# Tuning a nanobody against a YegP family protein

The target was a YegP family protein from Neisseriaceae: MAEFILRKTDSGQFNFSLKNDADKTLLKSEQYNSKASAQNGIESVRTHAPTAARYELKTGESGKFYFNLKSGNGQIVGTSVMYASEEARNTAVAETQAVAAAAGVVEDL

The starting binder was a nanobody, numbered here sequentially rather than by an antibody scheme: QVQLQESGGGLVQAGGSLRLSCAVSGITVSRAVMYWYRQAPGKQRELVAIIFTNGRLYYADSAKGRFTISRDNTKNTVYLQMDNLKPEDTAVYYCNALTPTTFYWGQGTQVTVSS

Structure prediction before any mutation:
């Protein structure tokens, strides 16, 4: 079952990641100054993940592939890990679209 | 140039079936992630089904048990078999492809389910 993992960092900031049912990280958030802001970020991912237009396909400087998920105002709400191929990156896009809206939250604070 | 052309929509009574087709050109259908979406009047476009490059399938809850996505690599075509149709399935159905660079959309085909 796919889950958001909500974490508190050593510096007192918060972030989340979305993991699929094989415990692979699909999406990582930016850092937030409050738990509430991170929780709002999770809801933004749930809202936007089904929408194809919110995905930005990228090639990193290393030549590996990743994607950004954006909100309606164009802000990045999550960034994928790096993939060795465009096919693996695109599989992760589709998997994120399939699982994010219904994924639960596990707090690891 | 990538083109997606949907067909097979129409008017059907509740409980009936339709088979939608999406003919694809400009890409090899097995090398792309293929999707069906639908958009009911006044609503947001919603995901219905996915067929991944490796053949794995995903269905939205509204489609599970009633709809089947499939792919014919010989004809470069994706299908959506829709059984036990309900009035709430009334929508324009869109084929969608995720290629290395971007998503591509078909023009859509209307499905109308009468009660």
């Amino acid at each position: 079952m796919a889950e958001f993992i909500l974490r508190k960092t050593d510096s007192g900031q918060f972030n989340f990641s979305l993991k699929n049912d094989a415990d692979k990280t699909l999406l990582k958030s930016e850092q937030y100054n409050s738990k509430a802001s991170a929780q709002n970020g999770i809801e933004s991912v749930r809202t936007h993940a089904p929408t194809a237009a919110r995905y930005e396909l990228k090639t990193g400087e290393s030549g590996k592939f990743y994607f950004n998920l954006k909100s309606g105002n164009g802000q990045i709400v999550g960034t994928s890990v790096m993939y060795a191929s465009e096919e693996a990156r695109n599989t992760a896009v589709a998997e994120t679209q399939a699982v994010a809206a219904a994924a639960g939250v596990v707090e690891d604070l | 140039q990538v083109q997606l052309q949907e067909s097979g929509g129409g008017l059907v009574q509740a409980g009936g079936s339709l088979r939608l087709s999406c003919a694809v050109s400009g890409i090899t259908v097995s090398r792309a992630v293929m999707y069906w979406y639908r958009q009911a009047p006044g609503k947001q476009r919603e995901l219905v089904a996915i067929i991944f490059t490796n053949g794995r399938l995903y269905y939205a809850d509204s489609a599970k048990g009633r709809f089947t996505i499939s792919r014919d690599n010989t004809k470069n075509t994706v299908y959506l078999q829709m059984d036990n149709l309900k009035p709430e399935d009334t929508a324009v159905y869109y084929c969608n492809a995720l290629t290395p660079t971007t998503f591509y959309w078909g023009q859509g085909t209307q499905v109308t389910v009468s009660s």

All structures and binding effects described here were predicted by computation, and none was measured in a laboratory.

## CDR1 and CDR2 against the target helix

The first candidate carried Y35→R in the binder's CDR1 and was predicted to be a far worse binder than the starting design, which served as the baseline. Y35 had rested against A94 and Q97 on a target helix and formed a hydrogen bond with Q97. Arginine can also donate hydrogen bonds, but it replaces a flat, neutral ring with a flexible, charged chain. The variant could not be placed reliably on the target, so a poor fit of that chain at this uncharged spot was only an inference.

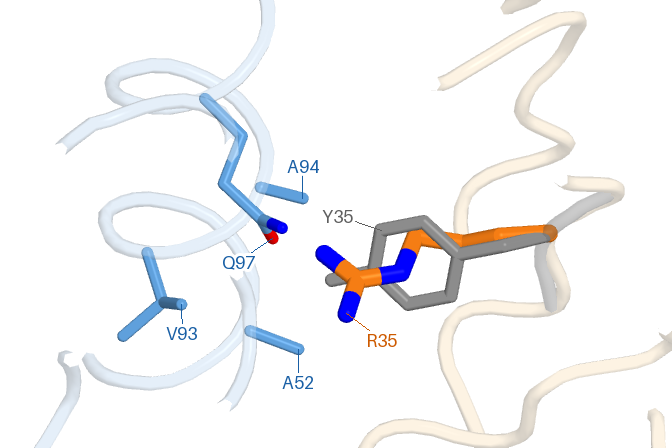
Y35→R overlaid on the baseline pose, with the old side chain in gray, the new one in orange and target A52, V93, A94 and Q97 in blue. The close-ups each come from a single predicted structure, whose polar contacts are dashed; the text goes by what most predictions agree on, which may be fewer bonds.

R56→Q in the binder's CDR2 sent predicted binding sharply down from the baseline. R56 had formed a salt bridge with target E95, whereas glutamine found no lasting partner. Glutamine is polar but shorter and uncharged, which suggested that pairing with this glutamate depended on arginine's positive charge, its reach or both.

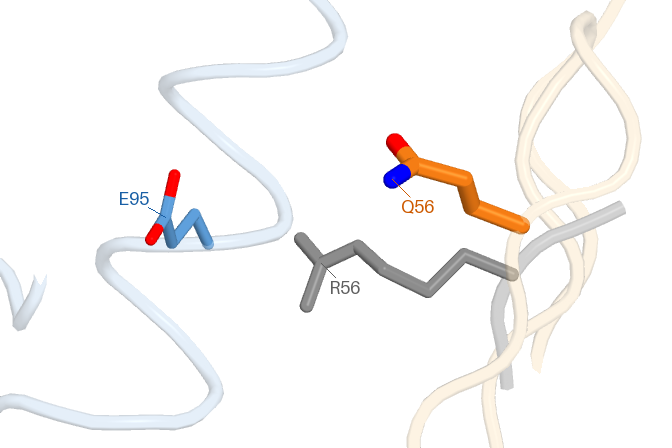
R56→Q on the binder, shown with target E95.

In the Y58→R variant, modelled recognition of the target was far poorer than in the baseline. This CDR2 tyrosine had lain against target A98, and the arginine instead formed a salt bridge with target E95. A new charge pair can look attractive, but E95 already had a partner in binder R56. Another positive charge there may have added too little to pay for losing the ring over A98.

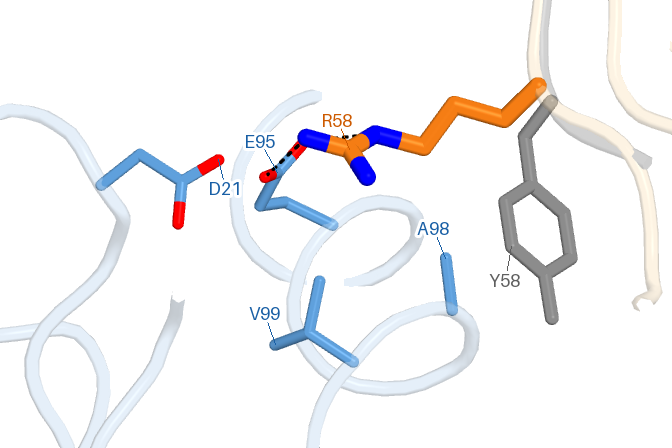
Y58→R with target D21, E95, A98 and V99.

Adding Y35→W to the binder was expected to make binding much weaker. Tryptophan kept the position aromatic, yet no dependable bound arrangement emerged to replace tyrosine's contacts with target A94 and Q97. Its ring system is larger and carries its hydrogen bond donor elsewhere, so the shape of the side chain probably mattered as well as its aromatic character.

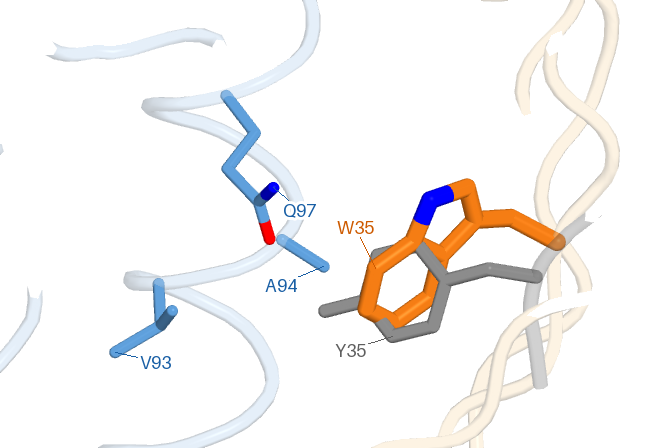
Y35→W beside target V93, A94 and Q97.

## CDR3 and the aromatic side chains

The next candidate, T102→V in the binder's CDR3, was predicted to be a far worse binder than the baseline. Valine is about the size of threonine, with a methyl group in place of the hydroxyl. Both residues only grazed L57 on a target strand, so the contacts did not explain the loss.

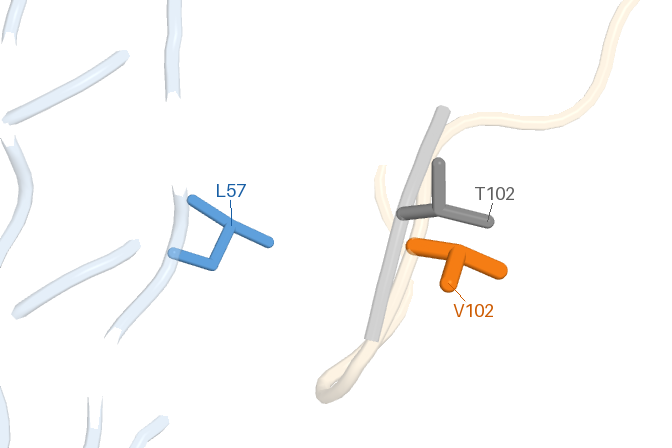
T102→V near target L57.

With Y35→I on the binder, computed binding fell far below the baseline. Isoleucine is hydrophobic, but it is short and branched and has no hydroxyl to offer target Q97. The modelled complex was too uncertain to show new contacts. Plausibly, isoleucine could reproduce neither tyrosine's hydrogen bond nor its broad contact with target A94 and Q97.

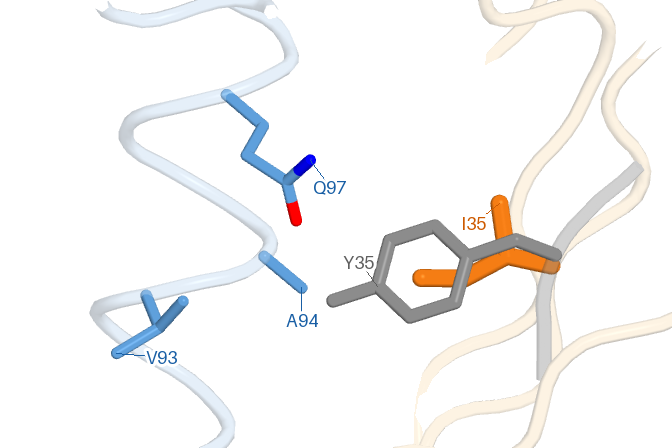
Y35→I with target V93, A94 and Q97.

The Y58→G variant was predicted to recognize the target much more poorly than the baseline. Glycine removed the side chain that had covered target A98, and the binder's placement became uncertain. Added backbone flexibility may have contributed. However, both glycine and arginine fared badly here, which pointed to the loss of the tyrosine as their shared problem.

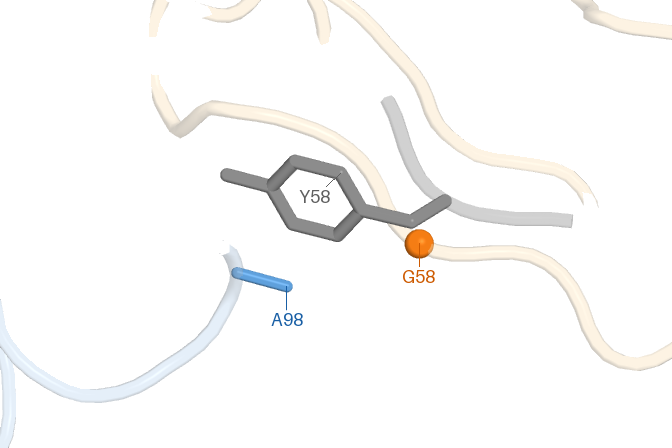
Y58→G beside target A98.

Introducing F52→K into the binder's CDR2 was expected to weaken binding greatly. F52 had spread across target T91, A94 and E95, while the lysine variant gave no trustworthy docking arrangement. A positive charge might seem suited to E95, but the methyl groups of threonine and alanine and the carbon chain of glutamate all offer nonpolar surface. A ring probably covered that surface better.

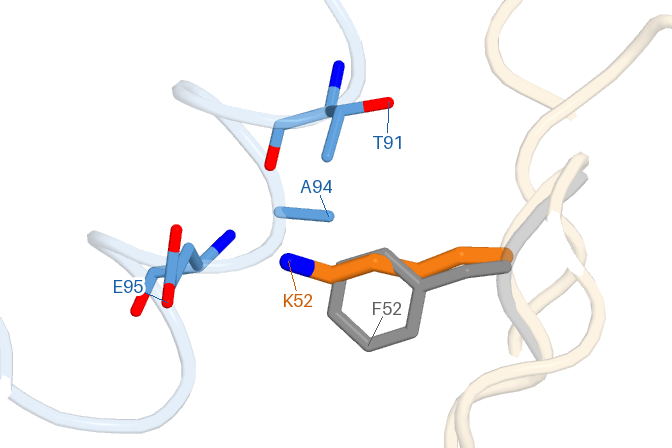
F52→K overlaid on the baseline pose, with target T91, A94 and E95.

The CDR3 substitution F103→S gave what was predicted to be a far worse binder. F103 had leaned on target A52, outside the helical stretch contacted by CDR1 and CDR2. With serine, the complex could not be modelled with confidence. A small polar side chain presumably lacked the reach and hydrophobic surface to maintain that contact.

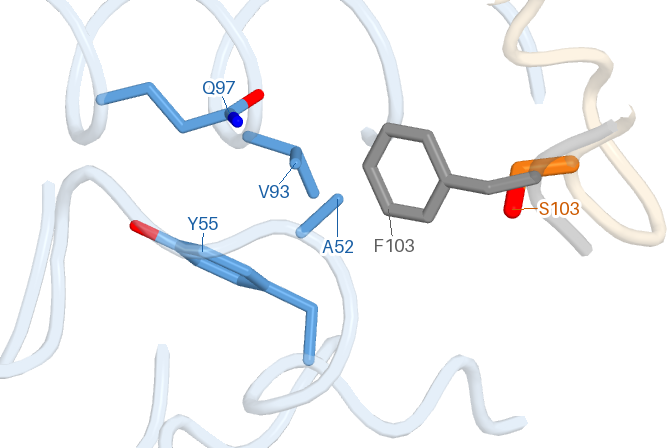
F103→S overlaid on the baseline pose, with target A52, Y55, V93 and Q97.

## Around target A94

V33→I in the binder's CDR1 raised predicted binding above the baseline. Valine had contacted target A94, and isoleucine kept that contact while also reaching target N90. Isoleucine retains valine's branching next to the backbone and adds one carbon, so it probably filled a little more space along the helix without upsetting the existing fit. This candidate became the baseline, and I33 was carried forward.

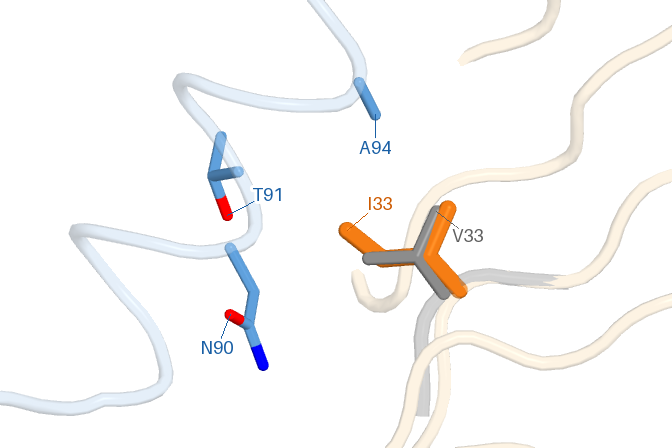
V33→I with target N90, T91 and A94.

In the I33→L variant, modelled recognition was about equal to that of the new baseline. Leucine sat against target N90 and A94, as isoleucine had. The two are the same size but branch differently, suggesting that hydrophobic reach mattered more here than exact shape. The baseline kept I33.

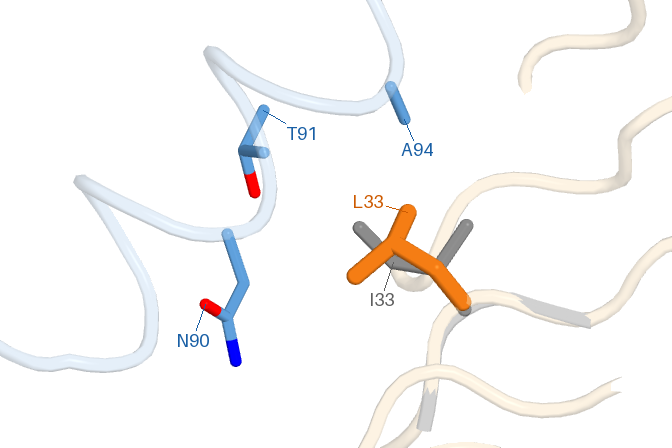
I33→L facing target N90, T91 and A94.

Adding F52→S to the binder was expected to make binding much weaker. The phenylalanine's contacts with target T91, A94 and E95 disappeared, and serine made no persistent contact of its own. A long charged residue and a small polar one had now both fared badly, consistent with a need for broad nonpolar surface at this position.

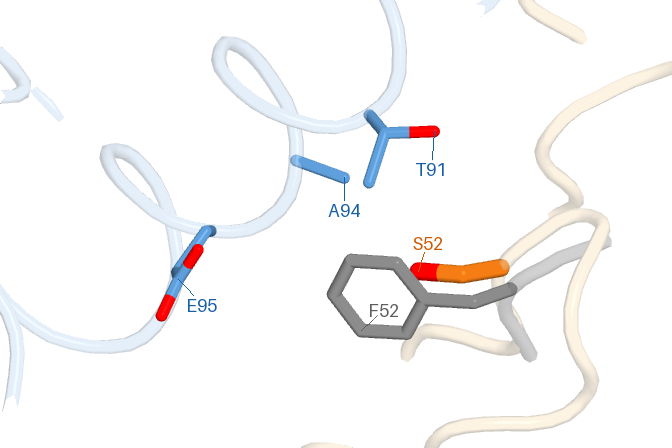
F52→S with target T91, A94 and E95.

## The rings facing target A52 and Q97

The candidate with F103→I was predicted to be a far worse binder than the baseline. Isoleucine lost the contact with target A52 and only brushed target L57. Hydrophobicity alone therefore seemed insufficient, and the longer, flatter phenylalanine was probably better shaped to reach A52.

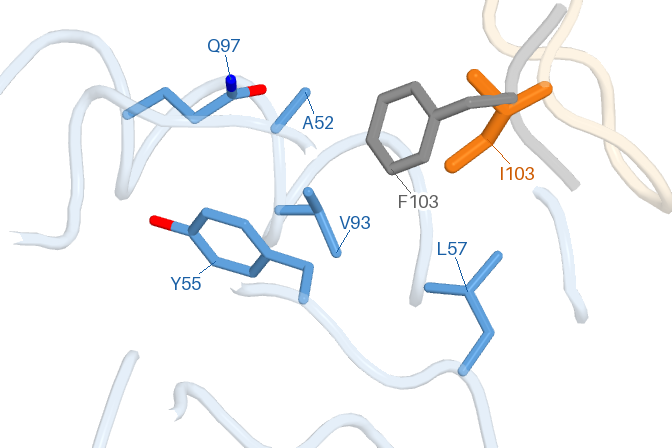
F103→I among target A52, Y55, L57, V93 and Q97.

F103→W on the binder lowered computed binding relative to the baseline, though less severely than serine or isoleucine had. Tryptophan preserved the contact with target A52 and added one with target V93. Keeping a ring against A52 may have limited the damage, while the extra bulk may have fitted awkwardly. Touching more of the target did not in itself improve the prediction.

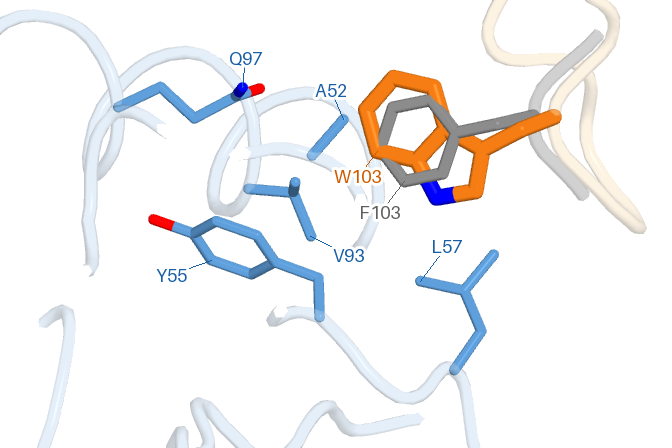
F103→W among target A52, Y55, L57, V93 and Q97.

In the Y35→F variant, predicted recognition was poorer than in the baseline. Y35 had both pressed against target Q97 and hydrogen bonded to it. Phenylalanine lay against target A94 and Q97 but had no hydroxyl for that bond. Elsewhere, binder Y37 lost its hydrogen bond to the backbone of target P50, and binder Y58 gained one to the backbone of target A98.

The decline was milder than with arginine, tryptophan or isoleucine at position 35. Together these candidates suggested that a ring of this size supplied much of the fit, and that the hydroxyl added to it, either directly or by steadying nearby contacts.

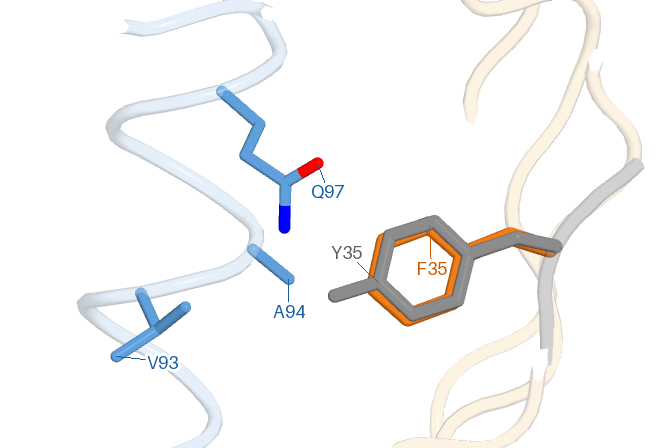
Y35→F with target V93, A94 and Q97.

## CDR3 near target N90, and the CDR1 loop

Placing L98→Q in the binder's CDR3 was expected to weaken binding greatly. L98 had nestled against target N90 and V93, and the glutamine variant had no well-defined bound position. Glutamine is roughly as large as leucine but ends in a polar amide. Burying that amide against a valine would probably cost it its interactions with water while offering little in return.

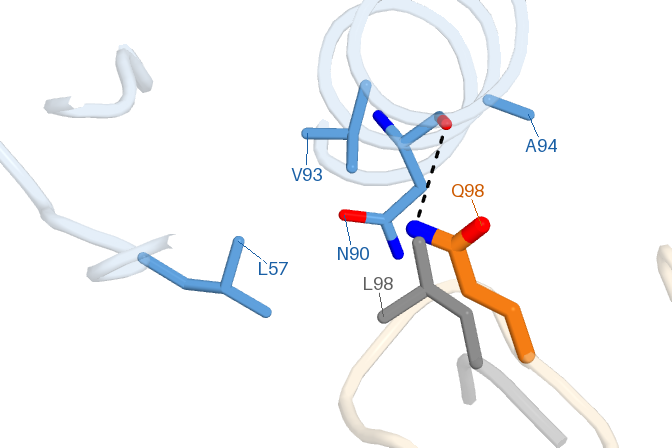
L98→Q with target L57, N90, V93 and A94.

P100→G, also in CDR3, yielded a predicted better binder than the baseline. Proline had rested on target E86 and made a backbone hydrogen bond to target R89. Glycine gave up the E86 contact but hydrogen bonded through its backbone to both R89 and N90, while neighboring binder T99 lost its own backbone bond to N90.

Unlike proline, glycine has a backbone NH and can adopt a wide range of backbone angles. Either feature may have let the loop settle more comfortably against the helix. This candidate became the baseline, carrying G100 forward alongside I33.

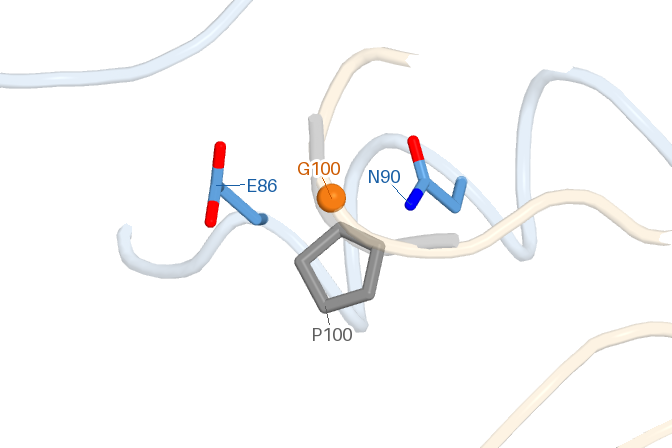
P100→G beside target E86 and N90.

R31→K in the binder's CDR1 left predicted binding about level with the baseline. Neither arginine nor lysine engaged the target consistently, and the substitution preserved the positive charge, so there was probably little at the interface for it to alter. The baseline retained R31.

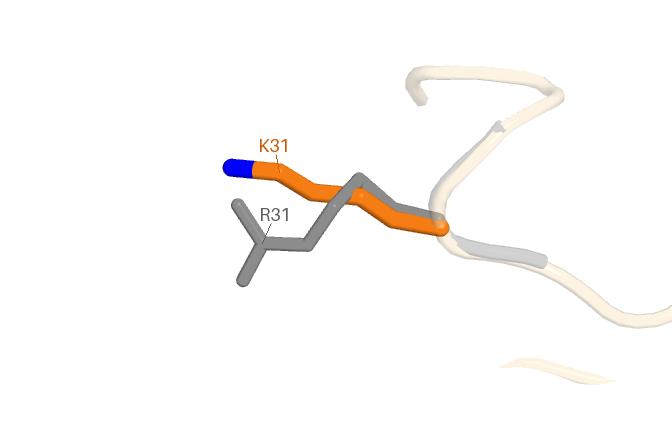
R31→K on the binder, with no target residue near enough to be drawn.

In the L98→A variant, modelled recognition was far poorer than in the baseline. Alanine lost leucine's contact with target V93 and only skimmed target N90. Binder I33 gained a contact with target T91, which evidently did not compensate. Glutamine had kept the bulk and alanine the nonpolar character, so position 98 appeared to need both.

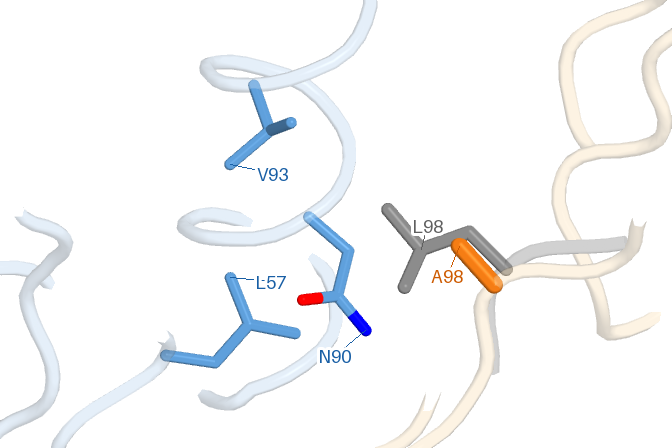
L98→A with target L57, N90 and V93.

## The whole interface

The best design overall was V33→I + P100→G, which was predicted to bind better than the starting nanobody and had a confidently modelled interface.

Its sequence was: QVQLQESGGGLVQAGGSLRLSCAVSGITVSRAIMYWYRQAPGKQRELVAIIFTNGRLYYADSAKGRFTISRDNTKNTVYLQMDNLKPEDTAVYYCNALTGTTFYWGQGTQVTVSS

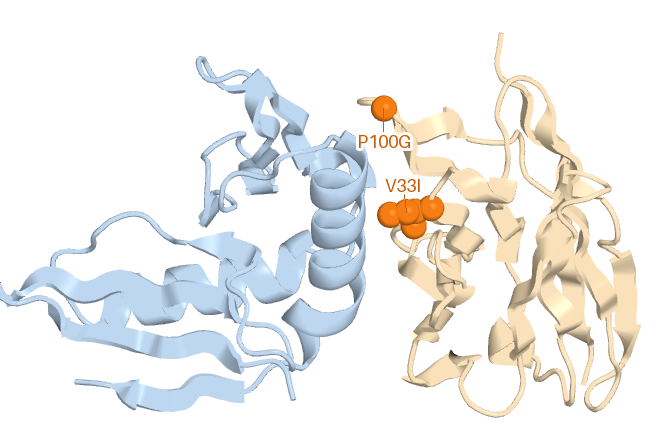
The final complex, with the target in pale blue, the binder in pale orange and the substitutions V33→I + P100→G as orange spheres.

The predictions favored a binder that covered the target's helical surface from E86 to A98 with closely fitting hydrophobic and aromatic side chains. On the binder, that meant isoleucine or leucine at 33 against target N90 and A94, phenylalanine at 52 across target T91, A94 and E95, tyrosine at 58 over target A98, and leucine at 98 against target N90 and V93. Phenylalanine at 103 extended the interface to target A52.

The favored polar contacts came from tyrosine at binder position 35, bonded to target Q97, and arginine at 56, paired with target E95. At 100, glycine was preferred to proline, with its backbone engaging target R89 and N90. Binder Y37 also hydrogen bonded to target P50 and Q97, while binder L47 and I50 touched target Q97 and A94 respectively, but no candidate tested those positions.

The predictions argued against shrinking the contacting rings or binder L98, replacing them with polar or charged residues, enlarging positions 35 or 103 to tryptophan, or removing the charge at 56. They also favored keeping the hydroxyl of binder Y35 and, for reasons the contacts did not reveal, the threonine at 102. The predicted gains came from slightly more hydrophobic reach in CDR1 and a less constrained backbone in CDR3, with the aromatic contacts and the salt bridge left in place.